A tryptophan in a surface loop, with a proline just before it, marks the site that this nanobody (VHH) is modelled against. The target is a DUF427 domain-containing protein from Pezizomycotina.

Target sequence: MGKPVVPRTGHATARINGTVVAEATAWRETEGNVYFPPESVKKEYFRGTEQSTYCPWKGDASYYSIDVDGAKYENAAWYYKEPLEGAVDLRDHVAFYKNKVEITVE

Starting nanobody: QLQLVESGGGLVQAGGSMRLSCAASGSISAYFMGWHRQAPGKQRELVAAIYDGRLYYDDSVKGRFTISRDNTKNTVYLQMNSLKVEDTAVYYCARVPPEGPYDPAYWGQGTQVTVSS

Predicted structure:
């Protein structure tokens, strides 16, 4: 397993061009990434894609593209449907590429 | 640009040993580092990986292969013991940022390992 999955509380927000696409008061962190609970994402902006990658510690990552105000951000988010044992606390939590999505935590 | 250069491959008899090296032109200490292999007609597959002291091995190589790193030399190693014909492949080194999923962006050119019976 990579670094441990750490529970966090506070206020976390994901924004694209000022539009909030996820917002949570509890989330998970590992490996420098913020993982938003599935209920905290504004699903109307998200579309599942066929993109997939494999992490030896977390498992198969699935991807969302994000559509905000007519702009498309392809494969800008990932999540684990069936995480491996060391990452079970990340199940269905959504993380974002920081070069596409502004992440703020307090 | 980051460069990754594999070396140490060659021809070896089954049951033998071989050590591969991957020299990076930049730091590796904060990254996932992985060894992948591609046998003829097959997809490239992850063989072993190391991140922050944690290790991964594919089931087909557990107990026979050892990944290690020397951060002061920016070098990753793959010690391969008890080699089998099935281990014949081109072996690739990869560096992967931990921010993001495991999605290698930097690969070496590969080194051929051929195991003869």
């Amino acid at each position: 397993m990579g670094k441990p999955v750490v529970p966090r509380t506070g206020h976390a927000t994901a924004r694209i061009n000022g539009t909030v696409v996820a917002e949570a008061t509890a989330w998970r962190e590992t490996e420098g990434n913020v993982y938003f609970p599935p209920e905290s994402v504004k699903k109307e902006y998200f579309r599942g894609t066929e993109q997939s990658t494999y992490c030896p510690w977390k498992g198969d990552a699935s991807y969302y593209s994000i559509d905000v105000d007519g702009a498309k951000y392809e494969n800008a988010a990932w999540y684990y449907k069936e995480p491996l044992e060391g990452a079970v606390d990340l199940r269905d939590h959504v993380a974002f590429y920081k070069n596409k999505v502004e992440i703020t935590v307090e | 640009q980051l460069q990754l250069v594999e070396s140490g491959g060659g021809l070896v008899q089954a049951g033998g040993s071989m050590r591969l090296s991957c020299a990076a032109s930049g730091s590796i200490s904060a990254y996932f580092m992985g060894w992948h292999r591609q046998a003829p007609g097959k997809q490239r597959e992850l063989v072993a990986a190391i991140y922050d002291g944690r290790l991964y091995y594919d089931d087909s190589v557990k107990g026979r292969f050892t990944i290690s790193r020397d951060n002061t030399k920016n070098t990753v190693y793959l010690q391969m013991n008890s080699l089998k014909v099935e281990d014949t492949a081109v072996y690739y080194c990869a560096r992967v940022p931990p921010e993001g999923p495991y999605d290698p962006a930097y690969w070496g050119q590969g080194t051929q390992v051929t195991v003869s019976s």

All structures and effects here are computed rather than measured, with each effect obtained by comparing how two predicted interfaces score. Residues are numbered sequentially along each chain, not by an antibody scheme.

In the starting complex, the binder's F32 (CDR1) and A49, Y51 and Y56 (CDR2) surround target W57, while its L46 (framework), Y56 and Y102 (CDR3) lie against target P56. CDR2 also reaches the target's N-terminus, and CDR3 spreads over strand residues that include target N33, T53, Y63 and W78. Each round modifies the best design so far, called the reference, and is compared with it.

## Round 1: E99D

The CDR3 change E99D leaves the modelled interaction essentially level. The glutamate only grazes target E31, G32 and N33, and the aspartate is similarly loose against E31, N33 and W78. Shortening the side chain while keeping its charge seems to cost little. The starting design remains the reference.

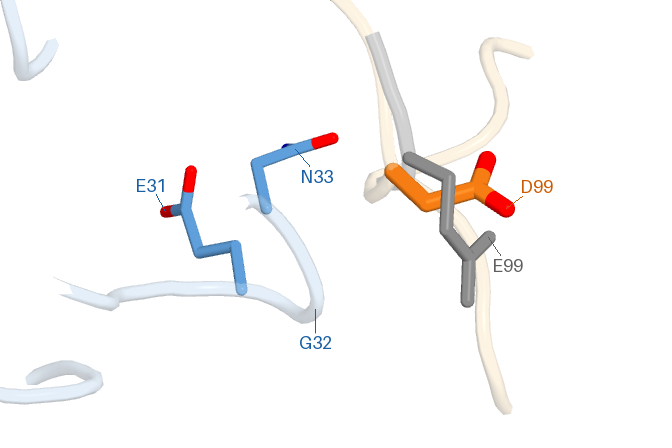
Binder E99D beside target E31, G32 and N33, with the old side chain in gray, the new one in orange and target residues in blue. Only one of the repeated predictions is pictured each time, with dashes for its possible hydrogen bonds; a bond that most other predictions lack is treated as absent in the text.

## Round 2: R54H

With R54H in CDR2, the modelled interaction gets weaker. The arginine lies along target M1 and G2 and hydrogen bonds to their backbone, whereas the histidine variant cannot be placed reliably on the target. Histidine is shorter and mostly uncharged, so it probably lacks the reach and charge that arginine supplies here. The change is dropped.

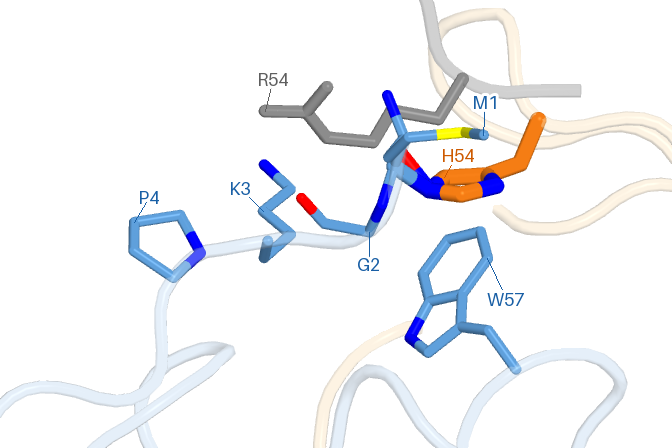
Binder R54H with target M1, G2, K3, P4 and W57.

## Round 3: D52N and E99S

Pairing D52N in CDR2 with E99S in CDR3 brings a large predicted loss. In the reference, binder D52 rests against target K3 and binder E99 brushes target E31 to N33; the variant has no dependable binding geometry. Each change removes a negative charge, which may matter near the target's lysines, but this round cannot separate their effects. Neither is kept.

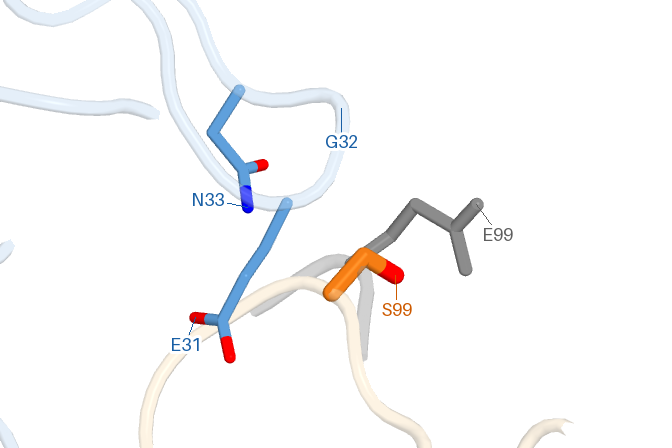
Binder E99S near target E31, G32 and N33.

## Round 4: D52E

D52E, in CDR2, gives a predicted gain. The aspartate touches target K3 without forming an ion pair, while the glutamate keeps that contact and adds a salt bridge. One more methylene probably brings the carboxylate within reach of the lysine's amino group. The E52 design becomes the reference.

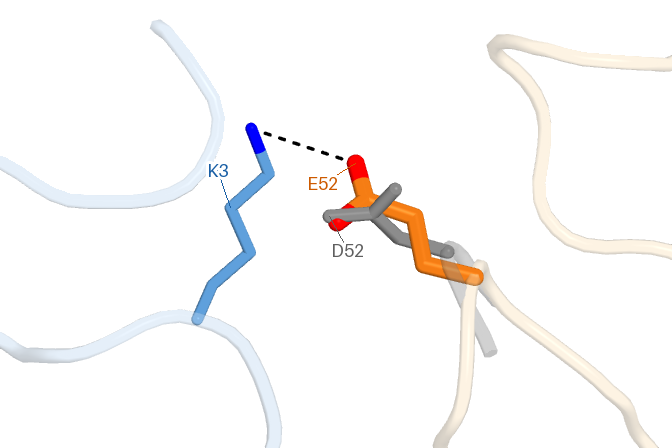
Binder D52E next to target K3.

## Round 5: R54K and E99G

The variant with R54K in CDR2 and E99G in CDR3 is far inferior by the score. In the current reference, binder R54 lies against target G2 and W57 and forms a salt bridge with target E31, and binder E99 rests on target G2. With both replaced, the prediction no longer settles on a complex. Lysine retains the charge but lacks arginine's flat guanidinium group, and glycine removes a side chain and loosens the loop. Either could be responsible, and both are discarded.

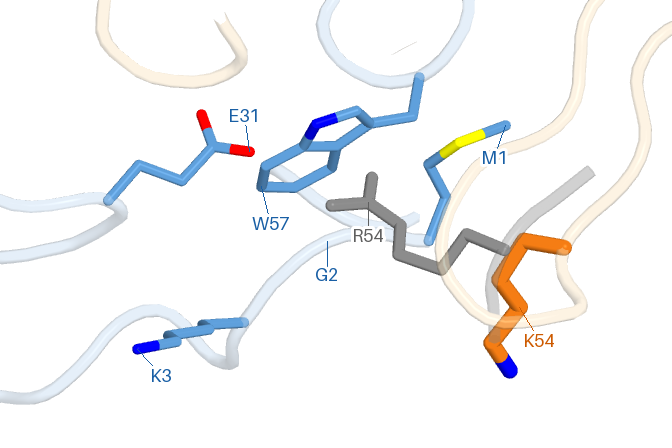
Binder R54K among target M1, G2, K3, E31 and W57.

## Round 6: P98R

P98R in CDR3 makes the modelled interaction weaker. The proline's backbone hydrogen bonds to target N33; the arginine loses that bond and only skims target E31 and N33. Next door, binder E99 moves from target G2's neighbouring binding region, leaving G32 for K98. Although an acidic residue is close, no salt bridge forms with the arginine, so its bulk appears to shift the loop for no return. The reference keeps its proline.

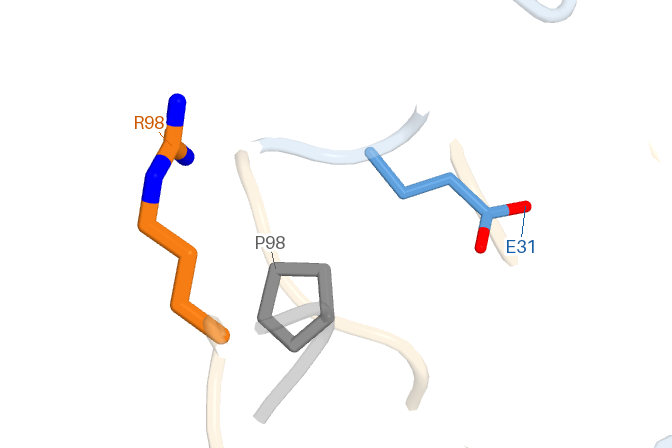
Binder P98R beside target E31.

## Round 7: Y56L and P101R

A large predicted loss follows when Y56L in CDR2 is combined with P101R in CDR3. Binder Y56 covers target P56 and W57, and binder P101 sits against target W78 and Y97. The variant's placement is too uncertain to read new contacts from. Two patches of ring-against-ring packing are disturbed at once, a plausible cause, though the share of each is unknown. The reference stands.

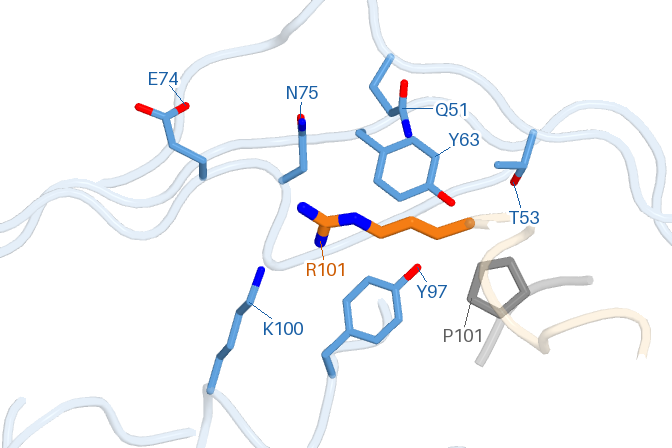
Binder P101R, with the variant laid onto the earlier design's pose, near target residues including T53, Y63, E74 and Y97.

## Round 8: Y51Q

The CDR2 change Y51Q is inferior by the score. The tyrosine presses against target K3 and W57, both of which the glutamine hardly reaches. Binder R54 picks up contact with target K3, but the backbone hydrogen bond from binder P98 to target N33 disappears. A broad aromatic ring probably fills the space beside the tryptophan better than a flexible amide does. The tyrosine stays.

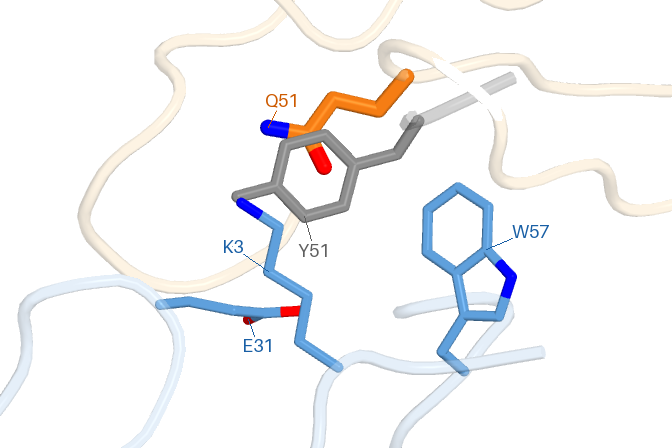
Binder Y51Q with target K3, E31 and W57.

## Round 9: G100H

After G100H in CDR3, the modelled interaction gets much weaker. The glycine makes a backbone hydrogen bond to target N33, and the histidine variant yields no trustworthy complex. There may be no room for a side chain this close to the target, or the loop may need backbone angles that glycine adopts most easily. The change is not kept.

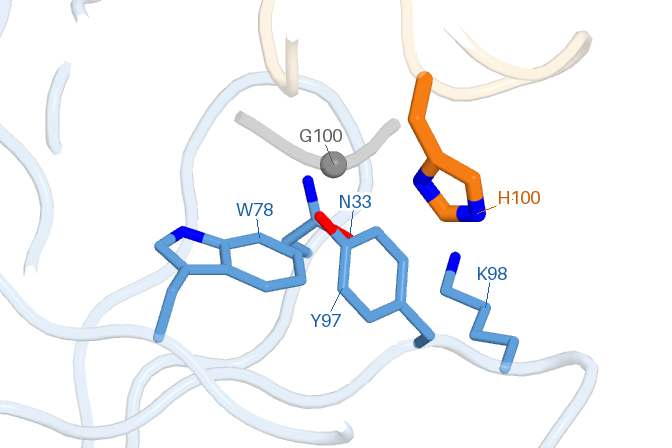
Binder G100H among target N33, W78, Y97 and K98.

## Round 10: E99S

On its own, E99S in CDR3 produces a large predicted loss. The glutamate rests on target G32, and with serine the binder has no well-defined position. That modest contact does not explain so large an effect. Since aspartate is tolerated in round 1, the negative charge may be what counts. This change could also account for the result of round 3, leaving the effect of D52N unknown. The reference retains E99.

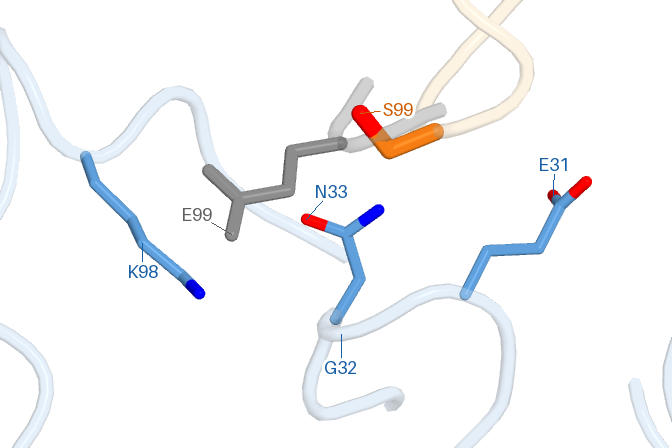
Binder E99S with target E31, G32, N33 and K98.

## Round 11: P98T and D103V

Together, the CDR3 changes P98T and D103V are far superior by the score. The threonine preserves the backbone hydrogen bond to target N33 and adds a hydrogen bond to the backbone of target E31, something proline has no donor for. The valine settles against target T53, whereas the aspartate in the reference only brushes target Y97. A small branched hydrocarbon is a reasonable partner for the methyl group of T53.

The interface also adjusts elsewhere. Binder L55 gains a backbone hydrogen bond to target W57, and binder E99 leaves target G32 to lie against Y97 and hydrogen bond to the backbone of K98. Binder G100 gives up its bond to target N33, and binder P101 its contact with target Y97. The predicted gain belongs to the pair, since neither change is isolated. Both join E52 in the new reference.

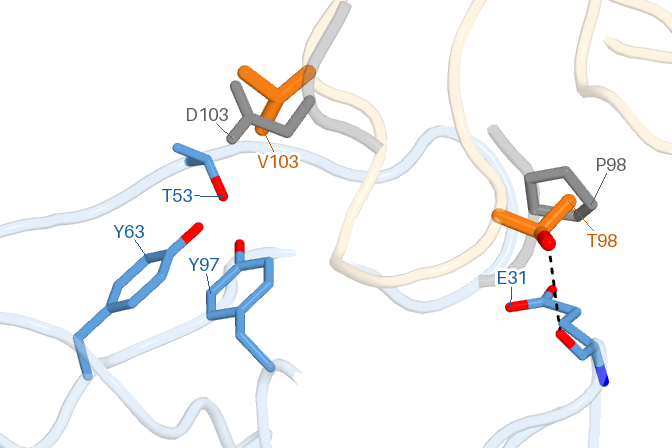
Binder P98T and D103V with target E31, T53, Y63 and Y97.

## Round 12: R54G and G100N

R54G in CDR2 with G100N in CDR3 leaves the modelled interaction much weaker. Binder R54 contacts target G2, E31 and W57 and pairs its charge with E31, while binder G100 sits lightly by target N33, W78 and Y97. No credible arrangement emerges for the variant. Losing the arginine's contacts and crowding the glycine's position would fit rounds 2 and 9, but their contributions cannot be told apart. Both changes are set aside.

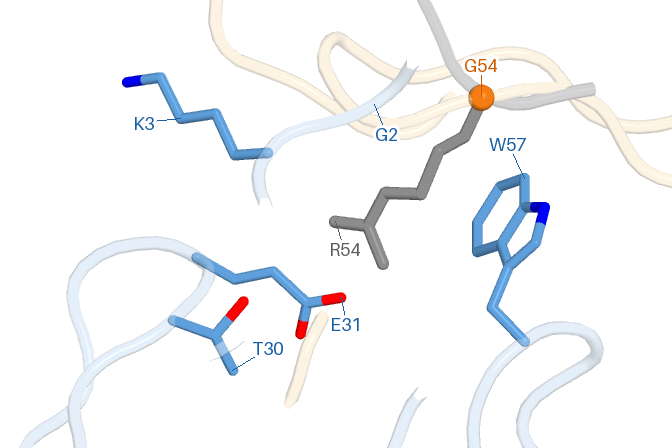
Binder R54G, with the variant superimposed on the earlier design's pose, beside target G2, K3, T30, E31 and W57.

## Round 13: I50L and G53L

The CDR2 pair I50L and G53L scores about even with the reference. Binder position 50 has only marginal contact with target W57, as isoleucine or leucine. At binder position 53, leucine leans on target M1, which the glycine scarcely meets. Chain ends are often mobile, so added packing there may be worth little. Neither change is carried forward.

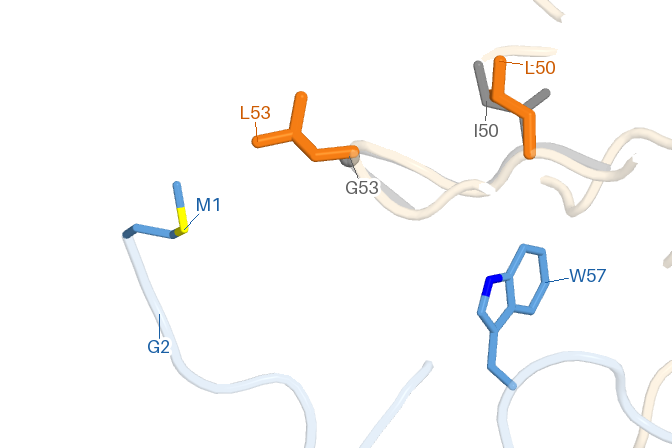
Binder G53L and I50L near target M1, G2 and W57.

## Round 14: I50V and Y56Q

Combining I50V and Y56Q in CDR2 results in a predicted loss. The valine, like the isoleucine, is at the fringe of target W57. The glutamine still contacts target P56 and W57, but binder L55 loses its backbone hydrogen bond to the tryptophan. New contacts from binder R54 to target P4 and from binder P101 to target Y97 apparently do not compensate. An amide may cover this loop less well than an aromatic ring, although this round alone cannot assign the cause. The reference is unchanged.

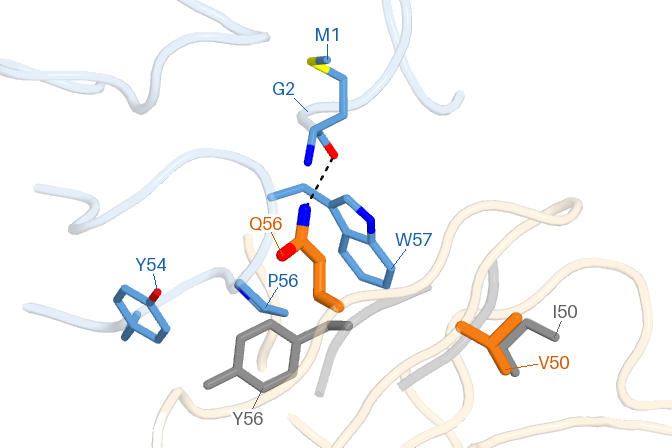
Binder Y56Q and I50V with target M1, G2, Y54, P56 and W57.

## Round 15: E99T and G100V

The adjacent CDR3 changes E99T and G100V are far inferior by the score. In the reference, binder E99 lies against target Y97 and K98 and hydrogen bonds to the lysine's backbone, and binder G100 just reaches target N33, W78 and Y97. The variant cannot be positioned with any certainty. It lacks both the acid and the glycine, and two beta-branched residues in a row may also distort the turn. Neither is adopted.

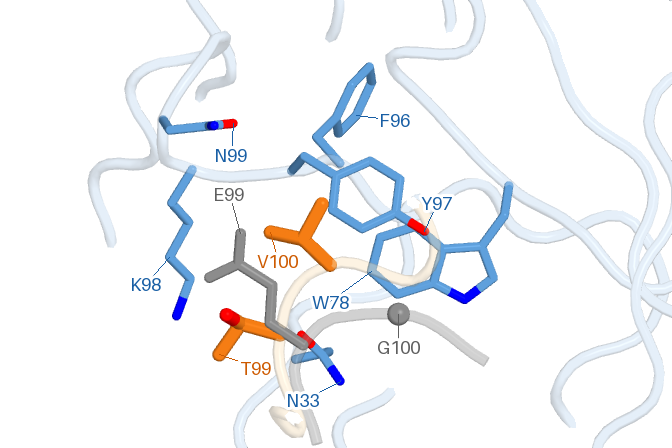
Binder E99T and G100V, with the variant overlaid on the earlier design's pose, near target N33, W78, F96, Y97, K98 and N99.

## Round 16: T98H

T98H in CDR3 causes a large predicted loss. The threonine hydrogen bonds to the backbone of target E31 and, through its own backbone, to target N33; with histidine the complex is poorly defined. Proline and threonine both fit at this position while arginine and histidine fare worse, which suggests that it needs a compact residue. The threonine remains.

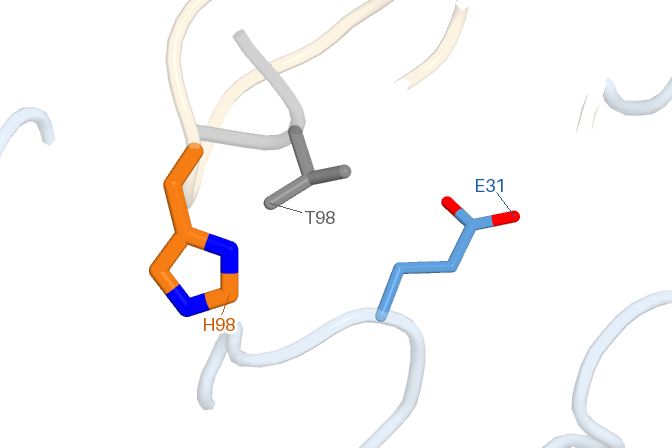
Binder T98H next to target E31.

## Round 17: I50V

I50V alone, in CDR2, makes no appreciable difference to the modelled interaction. Both side chains have only glancing contact with target W57, so removing a methyl group alters little. This points to Y56Q as the likely source of the predicted loss in round 14. The reference keeps I50.

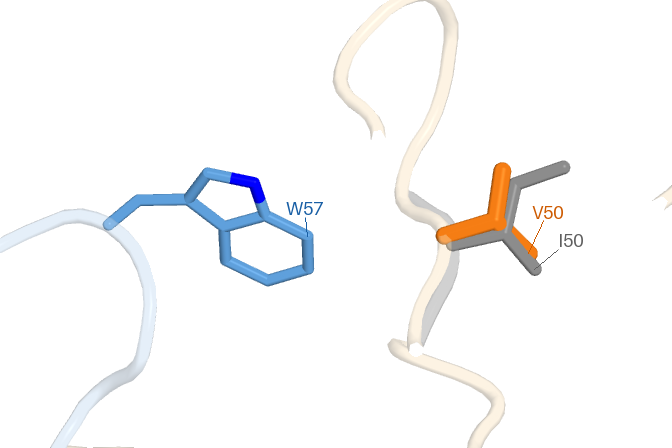
Binder I50V beside target W57.

## The resulting design

The best design overall is the reference from round 11. It carries D52E, P98T and D103V, is far superior to the start by the score, and has a confidently predicted interface.

Final sequence: QLQLVESGGGLVQAGGSMRLSCAASGSISAYFMGWHRQAPGKQRELVAAIYEGRLYYDDSVKGRFTISRDNTKNTVYLQMNSLKVEDTAVYYCARVPTEGPYVPAYWGQGTQVTVSS

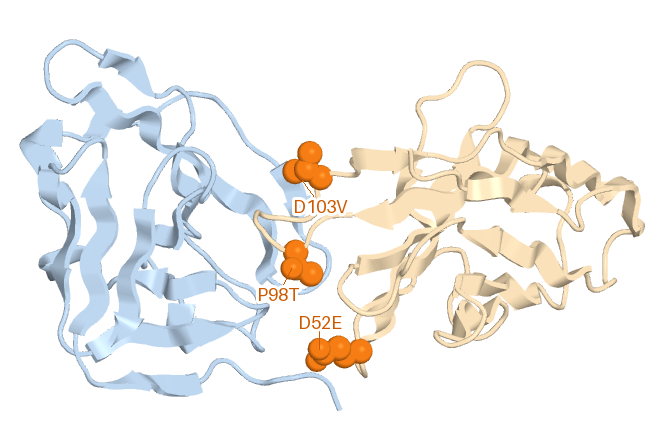
The whole final complex, with the target in pale blue, the binder in pale orange and the side chains that differ from the start as orange spheres.

## What the predictions favor

The predictions favor an aromatic enclosure for target P56 and W57. Binder F32, Y51, Y56 and Y102 provide it, supported by L46 and A49. Of these, only positions 51 and 56 are varied, and both appear to prefer tyrosine to glutamine. Beside this patch, long charged side chains in CDR2 suit the target: glutamate at 52 for target K3, and arginine at 54 for target E31 and W57.

In CDR3, the favored pattern is a compact residue at 98, an acid at 99 and glycine at 100, followed by P101 against target Y63 and W78. Threonine at 98, bonding to the target's backbone, and valine at 103, resting on target T53, are favored as a pair.

The changes to avoid in the binder are bulky residues at 98 or 100, loss of the acid at 99, and replacement of R54 or the tyrosines at 51 and 56. Aliphatic swaps at 50 and extra packing against target M1 appear to be tolerated, but offer no predicted gain.